# Antibody Fv mutations against an asymmetrical bis(5'-nucleosyl)-tetraphosphatase

The target is an asymmetrical bis(5'-nucleosyl)-tetraphosphatase from Gammaproteobacteria.

Target sequence: MTCVFCAIAAEQLPAERIYEDEHFIVLLDIFPLRPAHVLIVSREHAPFLKDLSSAASEQLLQLAQRMAAALRAAGYGEQGINFLINDGPTSNQHVPHLHLHLIPRRSGDVMPLLWRALTRFLPLARKRIEARLATEAQQLREALRNV

The starting binder is an antibody Fv: VH: DVQLQESGPSLVKPSQTLSLTCSVTGDFVEGRSWSWIRKFPGNRLEYMGYVYIGGSASYNPSLKSRISITRDTSKNQYYLDLNSVTTEDTATYYCANSAGVYWGQGTLVTVSA VL: DIVLTQSPATLSVTPGNSVSLSCRASQSIDDFFHWYQQKSHESPRLLIKAASERLSGIPSRFSGSGSGTDFTLSINSVETEDFGMYFCQQVLTTPRTFGGGTKLEIK

Computed backbone of the complex, before any changes:
Amino acid sequence: MTCVFCAIAAEQLPAERIYEDEHFIVLLDIFPLRPAHVLIVSREHAPFLKDLSSAASEQLLQLAQRMAAALRAAGYGEQGINFLINDGPTSNQHVPHLHLHLIPRRSGDVMPLLWRALTRFLPLARKRIEARLATEAQQLREALRNV
Amino acid sequence: DVQLQESGPSLVKPSQTLSLTCSVTGDFVEGRSWSWIRKFPGNRLEYMGYVYIGGSASYNPSLKSRISITRDTSKNQYYLDLNSVTTEDTATYYCANSAGVYWGQGTLVTVSA
Amino acid sequence: DIVLTQSPATLSVTPGNSVSLSCRASQSIDDFFHWYQQKSHESPRLLIKAASERLSGIPSRFSGSGSGTDFTLSINSVETEDFGMYFCQQVLTTPRTFGGGTKLEIK
């Protein structure tokens, strides 16, 4: 009922927070497609990119660049990162609250990626994924200090 | 276990700057958002502002021209500076994490000539 | 600023009886709403987050309800350690604001 990202912004729900400022929260996707799957989430409830305030819009790509540098410094996505906004229901936007995906890619990951896309919401290997999320968040926080 | 402790002067003269320190143990100061809240005589609470994980701050608009909240990751502390104080700034000042789960003990600051 | 109005200002109760504390918001805040307890000489303690979610370690006699503009904290069978101040807080908009408080005291 309450928007999950608004609840995270209000600190009503826990999240692995890597970075935050007055416009954005950076956290890890708890149903990741790849290791270190990052979300840049707007603090304001803006369903679509067009609804984002001018101030936040001006800073989004700069933050994305900085987060991509942190990912690469931590060893994720050195050969590629997908930057993706699902903006509308036909683009698979399931939460009507702006979030930019950063998905670190690796050579040979197409078939595992398709498998994760089919299975990511099933309770498979949840303990391992949760432990990895904690490690990844720590690595990214450390990398972010130097970029 | 996260613990917070306020420190600073208990008496400040009008027109001076009130400066308080919150020492954080059991967690890294750059790992959370941290807040300052004050309680006036008469039991009124006011949320003053907070510092985000990224190091920027957000302030109550009623205080925006006078307030600064900063942190020092090497000392694991964050700070409140409130400029140009008056007797109306007499209050008990609390540091807390922004979720409101961990609070310091509070420190009474009296503004008096 | 969103104004939170708590009522009553003071509530006298005999231990063992049940009470309800009210908080009303000046505009809809959905469930972006918390309840705090503050006893004499102590710091505030978060009891209920998101209007109804009791924090770990909070006795089950405390419960919160409501959404939008009208919120209630209920205490079933008040115990002697429950006396003190209770504050509501909204966390939807900046500045976050508190209600004026309700003093729960022994009758």

The site on the target has three parts. One is the N-terminal loop and short helix, from M1 to Q12. Another is the strand from I18 to D21, with loop residues R17, E22 and R43 nearby. The third is the C-terminal helix around R141, E142 and R145.

All structures and binding outcomes here come from computation, with nothing measured. Each mutant is built on and compared with the best design so far, called the current lead. Residues are numbered sequentially along each chain, without an antibody numbering scheme.

## Heavy-chain I53H

Heavy-chain I53, in CDR-H2, rests against target R17 and E20. With histidine there, predicted binding is reduced, and the starting design stays the lead. The mutant has no reliable pose, but a rigid, polar ring may suit this surface less well than an aliphatic chain.

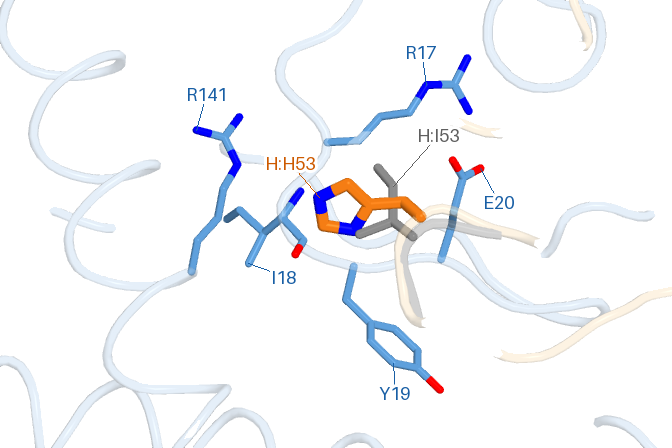
Heavy-chain I53H near target R17 to E20 and R141, with the old side chain gray, the new one orange and target residues blue. Here and below, any dashes link polar atoms that lie close in one sampled model; a bond that most other predictions lack is treated as absent in the text.

## Heavy-chain G54R

The backbone of heavy-chain G54 hydrogen-bonds to the backbone of target E20. Arginine is predicted to weaken binding and is dropped. No trustworthy pose emerges. Where two main chains come this close, a long side chain may be hard to accommodate.

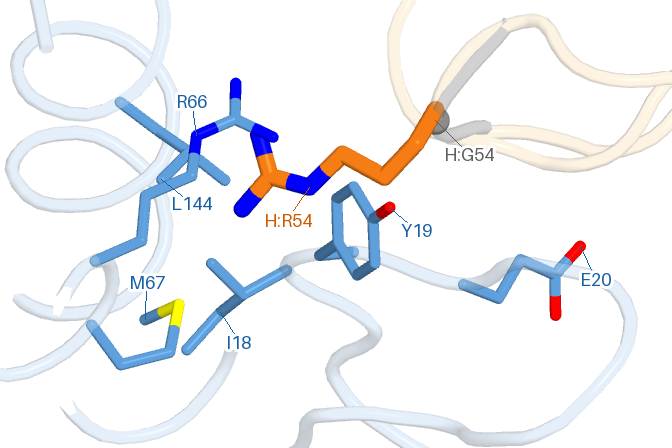
Heavy-chain G54R, overlaid on the lead's pose, with target I18, Y19, E20, R66, M67 and L144.

## Heavy-chain G54D

Aspartate now replaces the same glycine, the backbone partner of target E20. This mutant ranks worse than the current lead, and its placement is uncertain. Repulsion from target E20 and D21 is possible, but since both charges lose, the simpler inference is that the position prefers glycine's small size or backbone freedom.

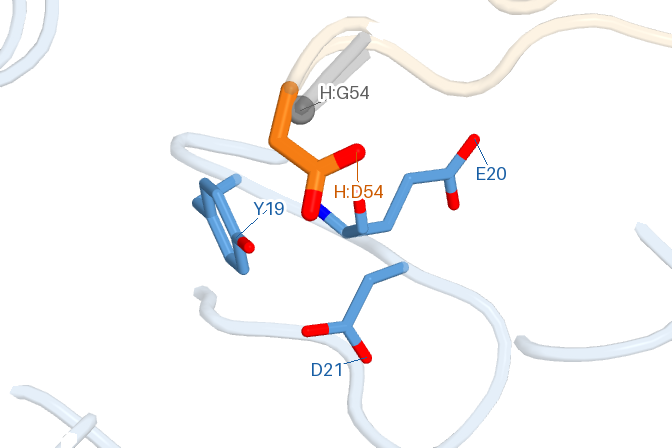
Heavy-chain G54D, overlaid on the lead's pose, beside target Y19, E20 and D21.

## Light-chain A50Y

Light-chain A50, in CDR-L2, only grazes target Q12. Tyrosine is predicted to be deleterious, so alanine stays. The complex cannot be modelled with confidence; the gap beside Q12 may be too narrow for a ring.

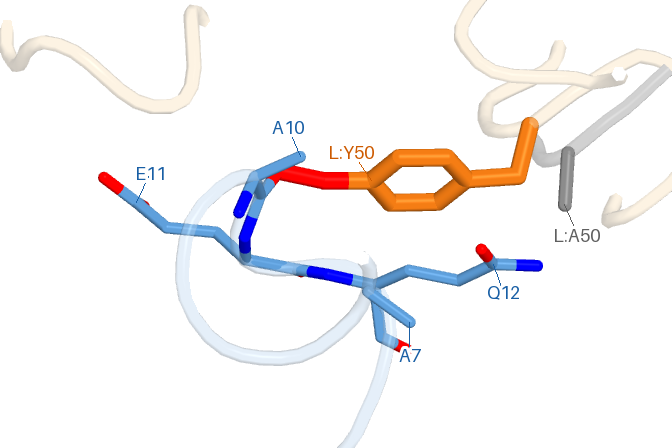
Light-chain A50Y with target A7, A10, E11 and Q12.

## Heavy-chain Y50I/G54D

Heavy-chain Y50 brushes target R43, while heavy-chain G54 makes the backbone bond to target E20. The double mutant scores below the current lead and yields no dependable pose. G54D already loses alone, so the effect of Y50I remains unknown.

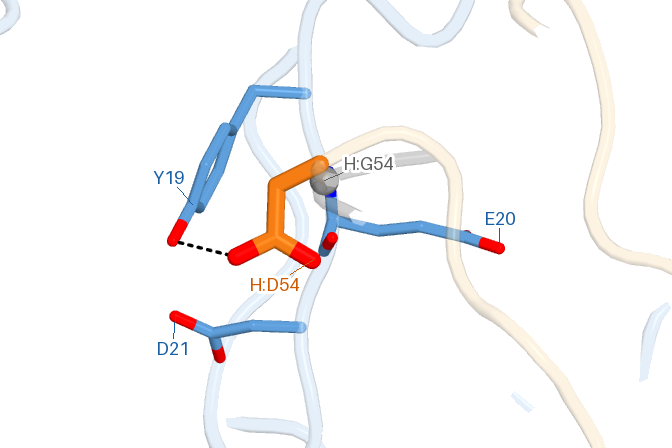
Heavy-chain G54D next to target Y19, E20 and D21.

## Light-chain D31N

In CDR-L1, light-chain D31 lies against target T2, hydrogen-bonds to it, and makes a backbone hydrogen bond with target Q12. Asparagine improves predicted binding, and this mutant becomes the lead. The contacts are the same and so do not explain the gain. Shedding a negative charge near a site rich in acidic residues may help.

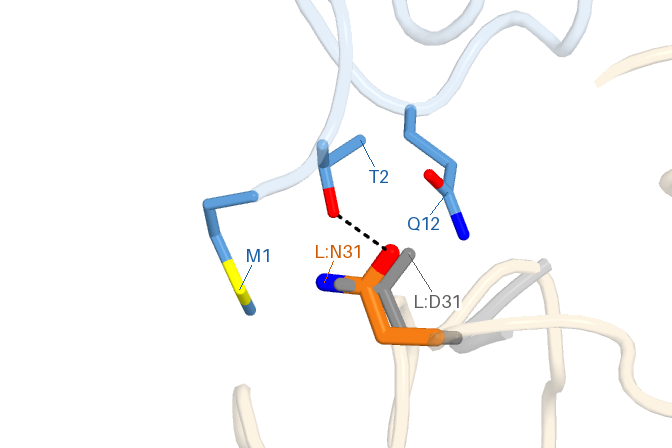
Light-chain D31N with target M1, T2 and Q12.

## Heavy-chain I53M

Methionine replaces heavy-chain I53, which leans on target R17 and E20. The mutation is predicted to strengthen binding and is carried forward. M53 covers target R17, I18, Y19 and E20, and heavy-chain S56 gains a hydrogen bond to target E22. A flexible, unbranched, nonpolar chain can probably follow the strand more closely than isoleucine or histidine.

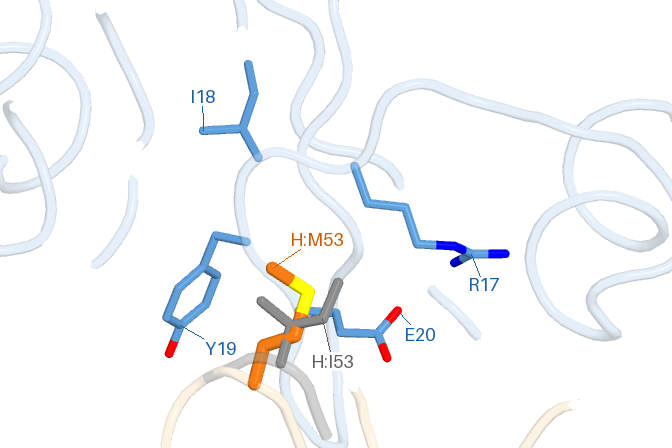
Heavy-chain I53M alongside target R17, I18, Y19 and E20.

## Light-chain F32P

The ring of light-chain F32 sits on target C6, A7, A10 and Q12. With proline, predicted binding is sharply reduced, and the mutant is discarded. Its pose is unresolved. Proline likely leaves this largely nonpolar patch uncovered and may also distort CDR-L1.

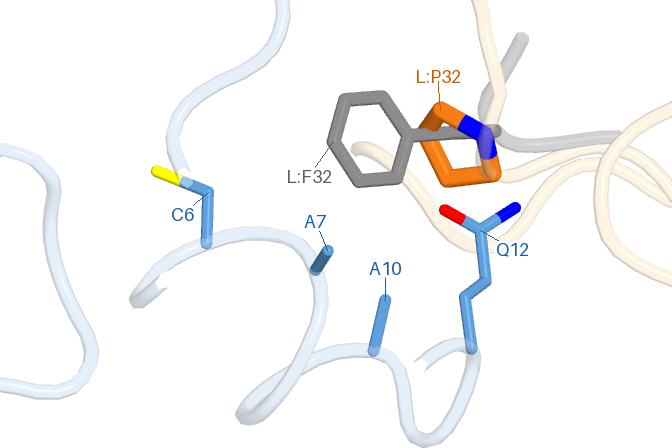
Light-chain F32P, overlaid on the lead's pose, with target C6, A7, A10 and Q12.

## Heavy-chain M53R with light-chain F32Q/A50N

Heavy-chain M53 spans target R17 to E20, light-chain F32 covers target C6, A7, A10 and Q12, and light-chain A50 now rests on Q12. The triple mutant ranks far worse than the current lead, which is kept. There is no credible pose, and no single mutation can be blamed. All three put polar groups in place of nonpolar packing, and the arginine may also be repelled by target R17.

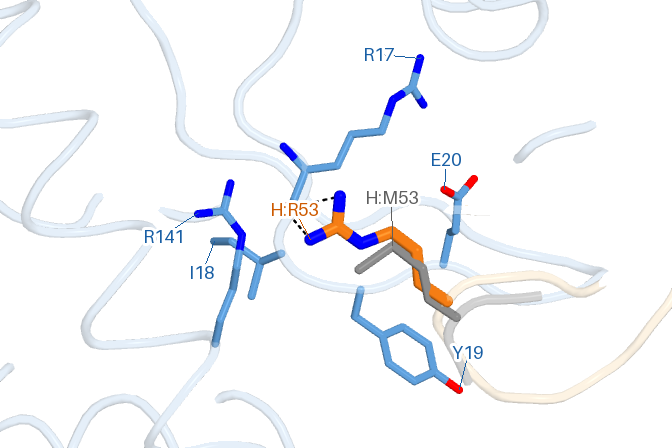
Heavy-chain M53R near target R17 to E20 and R141.

## Heavy-chain Y52K/S98D

Heavy-chain Y52 lies across target E20, D21, E22 and R43, and heavy-chain S98, in CDR-H3, hydrogen-bonds to target E11. The pair is predicted to be strongly deleterious and is not kept. No convincing complex is obtained. Lysine could complement the acidic stretch but gives up a broad ring, while aspartate puts a like charge beside E11; either could be responsible.

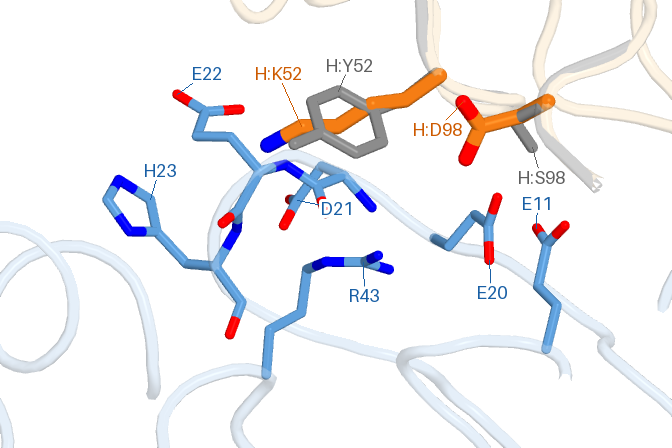
Heavy-chain Y52K/S98D, overlaid on the lead's pose, with target E11, E20 to H23 and R43.

## Heavy-chain S33N

Heavy-chain S33, in CDR-H1, forms a hydrogen bond with target E20. The asparagine mutant scores above the current lead and takes its place. N33 keeps the bond and also presses against E20, suggesting that a slightly larger donor fills the space better.

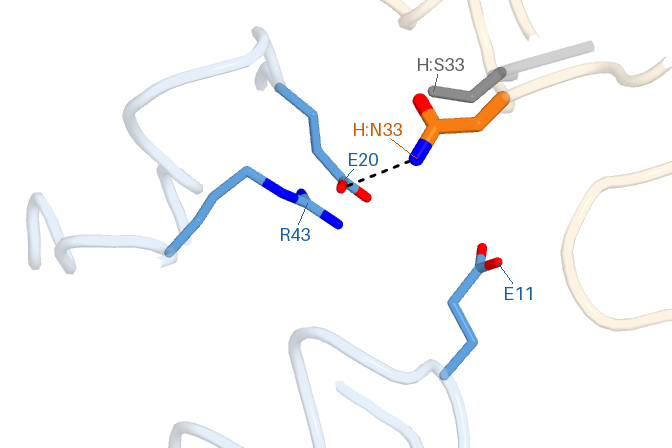
Heavy-chain S33N among target E11, E20 and R43.

## Heavy-chain E30D/N33Q/G54S

Heavy-chain E30 forms a salt bridge with target R145, while heavy-chain N33 and G54 both hydrogen-bond to target E20. Together the mutations are predicted to weaken binding, so none is retained.

D30 keeps the salt bridge, and S54 keeps the backbone bond while touching target Y19 and D21. Q33 loses its hydrogen bond and only skims target E11, E20 and R43. Heavy-chain M53 also loses contact with target R17, and heavy-chain S98 its bond to E11. Glutamine may be too long, or serine may shift the loop; this mutant cannot separate the two.

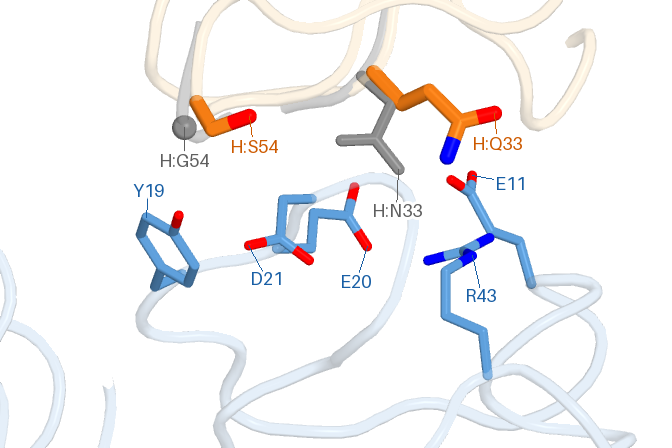
Heavy-chain N33Q/G54S with target E11, Y19, E20, D21 and R43.

## Heavy-chain S98Y with light-chain D30E

Heavy-chain S98 hydrogen-bonds to target E11, whereas light-chain D30 has no consistent contact with the target. The combination is predicted to be beneficial and becomes the lead.

Y98 lies on target A10 and E11, and light-chain E30 just reaches target T2. Heavy-chain N33 gains a hydrogen bond to E11 and light-chain R96 gains one to the A10 backbone, while heavy-chain A99 loses its backbone bond to E11. The added ring surface is a plausible cause, though neither mutation is tested alone.

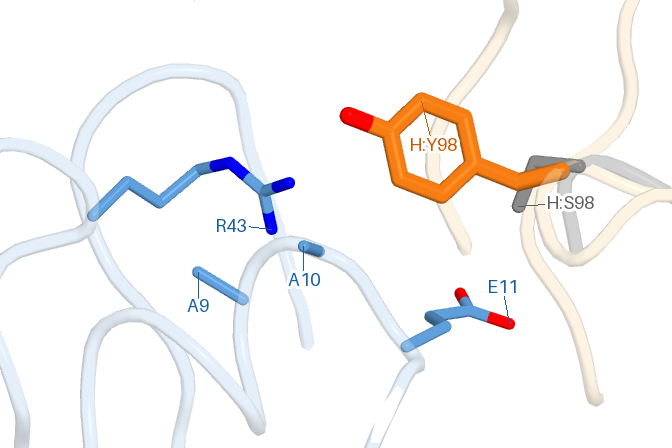
Heavy-chain S98Y with target A9, A10, E11 and R43.

## Heavy-chain E30D/G31Y/Y52F

In the heavy chain, E30 pairs with target R145, G31 makes no lasting contact, and Y52 covers target E20, D21, E22 and R43. Predicted binding is improved, and all three mutations are kept.

D30 preserves the salt bridge, and F52 covers the same four residues without a hydroxyl. Y31 packs against target R141 and hydrogen-bonds to target E142. This wider contact with the C-terminal helix may account for the gain, but its contribution is not isolated.

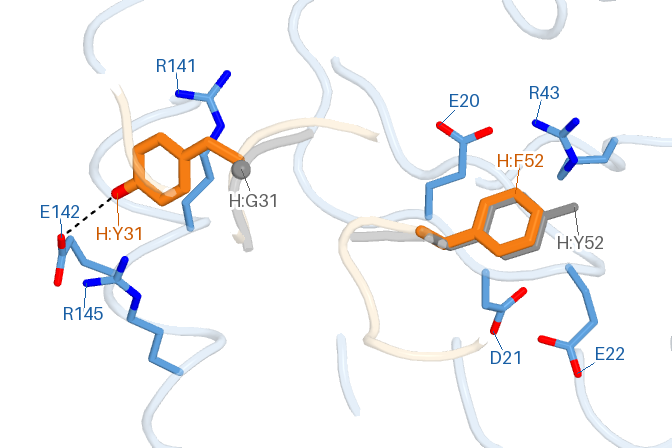
Heavy-chain G31Y/Y52F with target E20 to E22, R43, R141, E142 and R145.

## The resulting design

The best design overall carries heavy-chain E30D/G31Y/S33N/Y52F/I53M/S98Y and light-chain D30E/D31N. It ranks far better than the starting Fv, and its interface is modelled with confidence.

Final sequence: VH: DVQLQESGPSLVKPSQTLSLTCSVTGDFVDYRNWSWIRKFPGNRLEYMGYVFMGGSASYNPSLKSRISITRDTSKNQYYLDLNSVTTEDTATYYCANYAGVYWGQGTLVTVSA VL: DIVLTQSPATLSVTPGNSVSLSCRASQSIENFFHWYQQKSHESPRLLIKAASERLSGIPSRFSGSGSGTDFTLSINSVETEDFGMYFCQQVLTTPRTFGGGTKLEIK

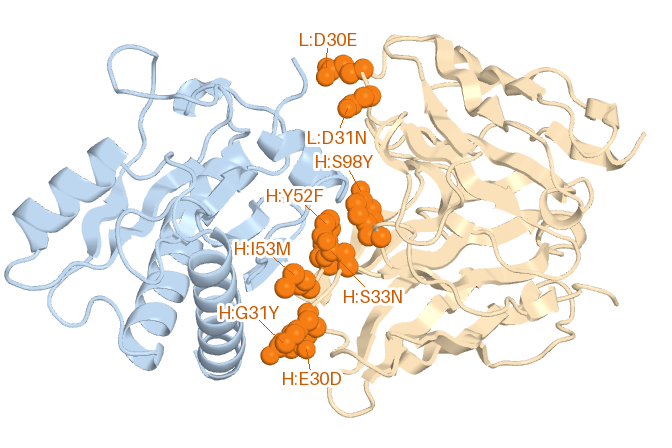
The whole final complex, with the target pale blue, the binder pale orange and side chains that differ from the start as orange spheres.

## What the target wants from a binder

Along the target strand, the predictions favor an aromatic ring at heavy-chain 52, a flexible nonpolar chain at 53, and glycine at 54 against the E20 backbone. Asparagine at heavy-chain 33 serves as a neutral donor to both target E11 and E20. Heavy-chain Y50 and S56 add hydrogen bonds to target R43 and E22, respectively.

Around the target's N-terminal helix, the favored design places rings at light-chain 32 and heavy-chain 98, with a neutral amide at light-chain 31 facing target T2. Light-chain H34, K49, V91 and the small A50 surround target Q12. At the C-terminal helix, an acid at heavy-chain 30 pairs with target R145, and tyrosine at heavy-chain 31 reaches target R141 and E142.

The predictions argue against histidine at heavy-chain 53, either charge at heavy-chain 54, tyrosine at light-chain 50 and proline at light-chain 32. More tentatively, since the evidence comes from combined mutants, they disfavor glutamine at heavy-chain 33 and charges at heavy-chain 52, 53 and 98. Although the site is rich in acids, no mutant that adds a positive charge is predicted to bind better.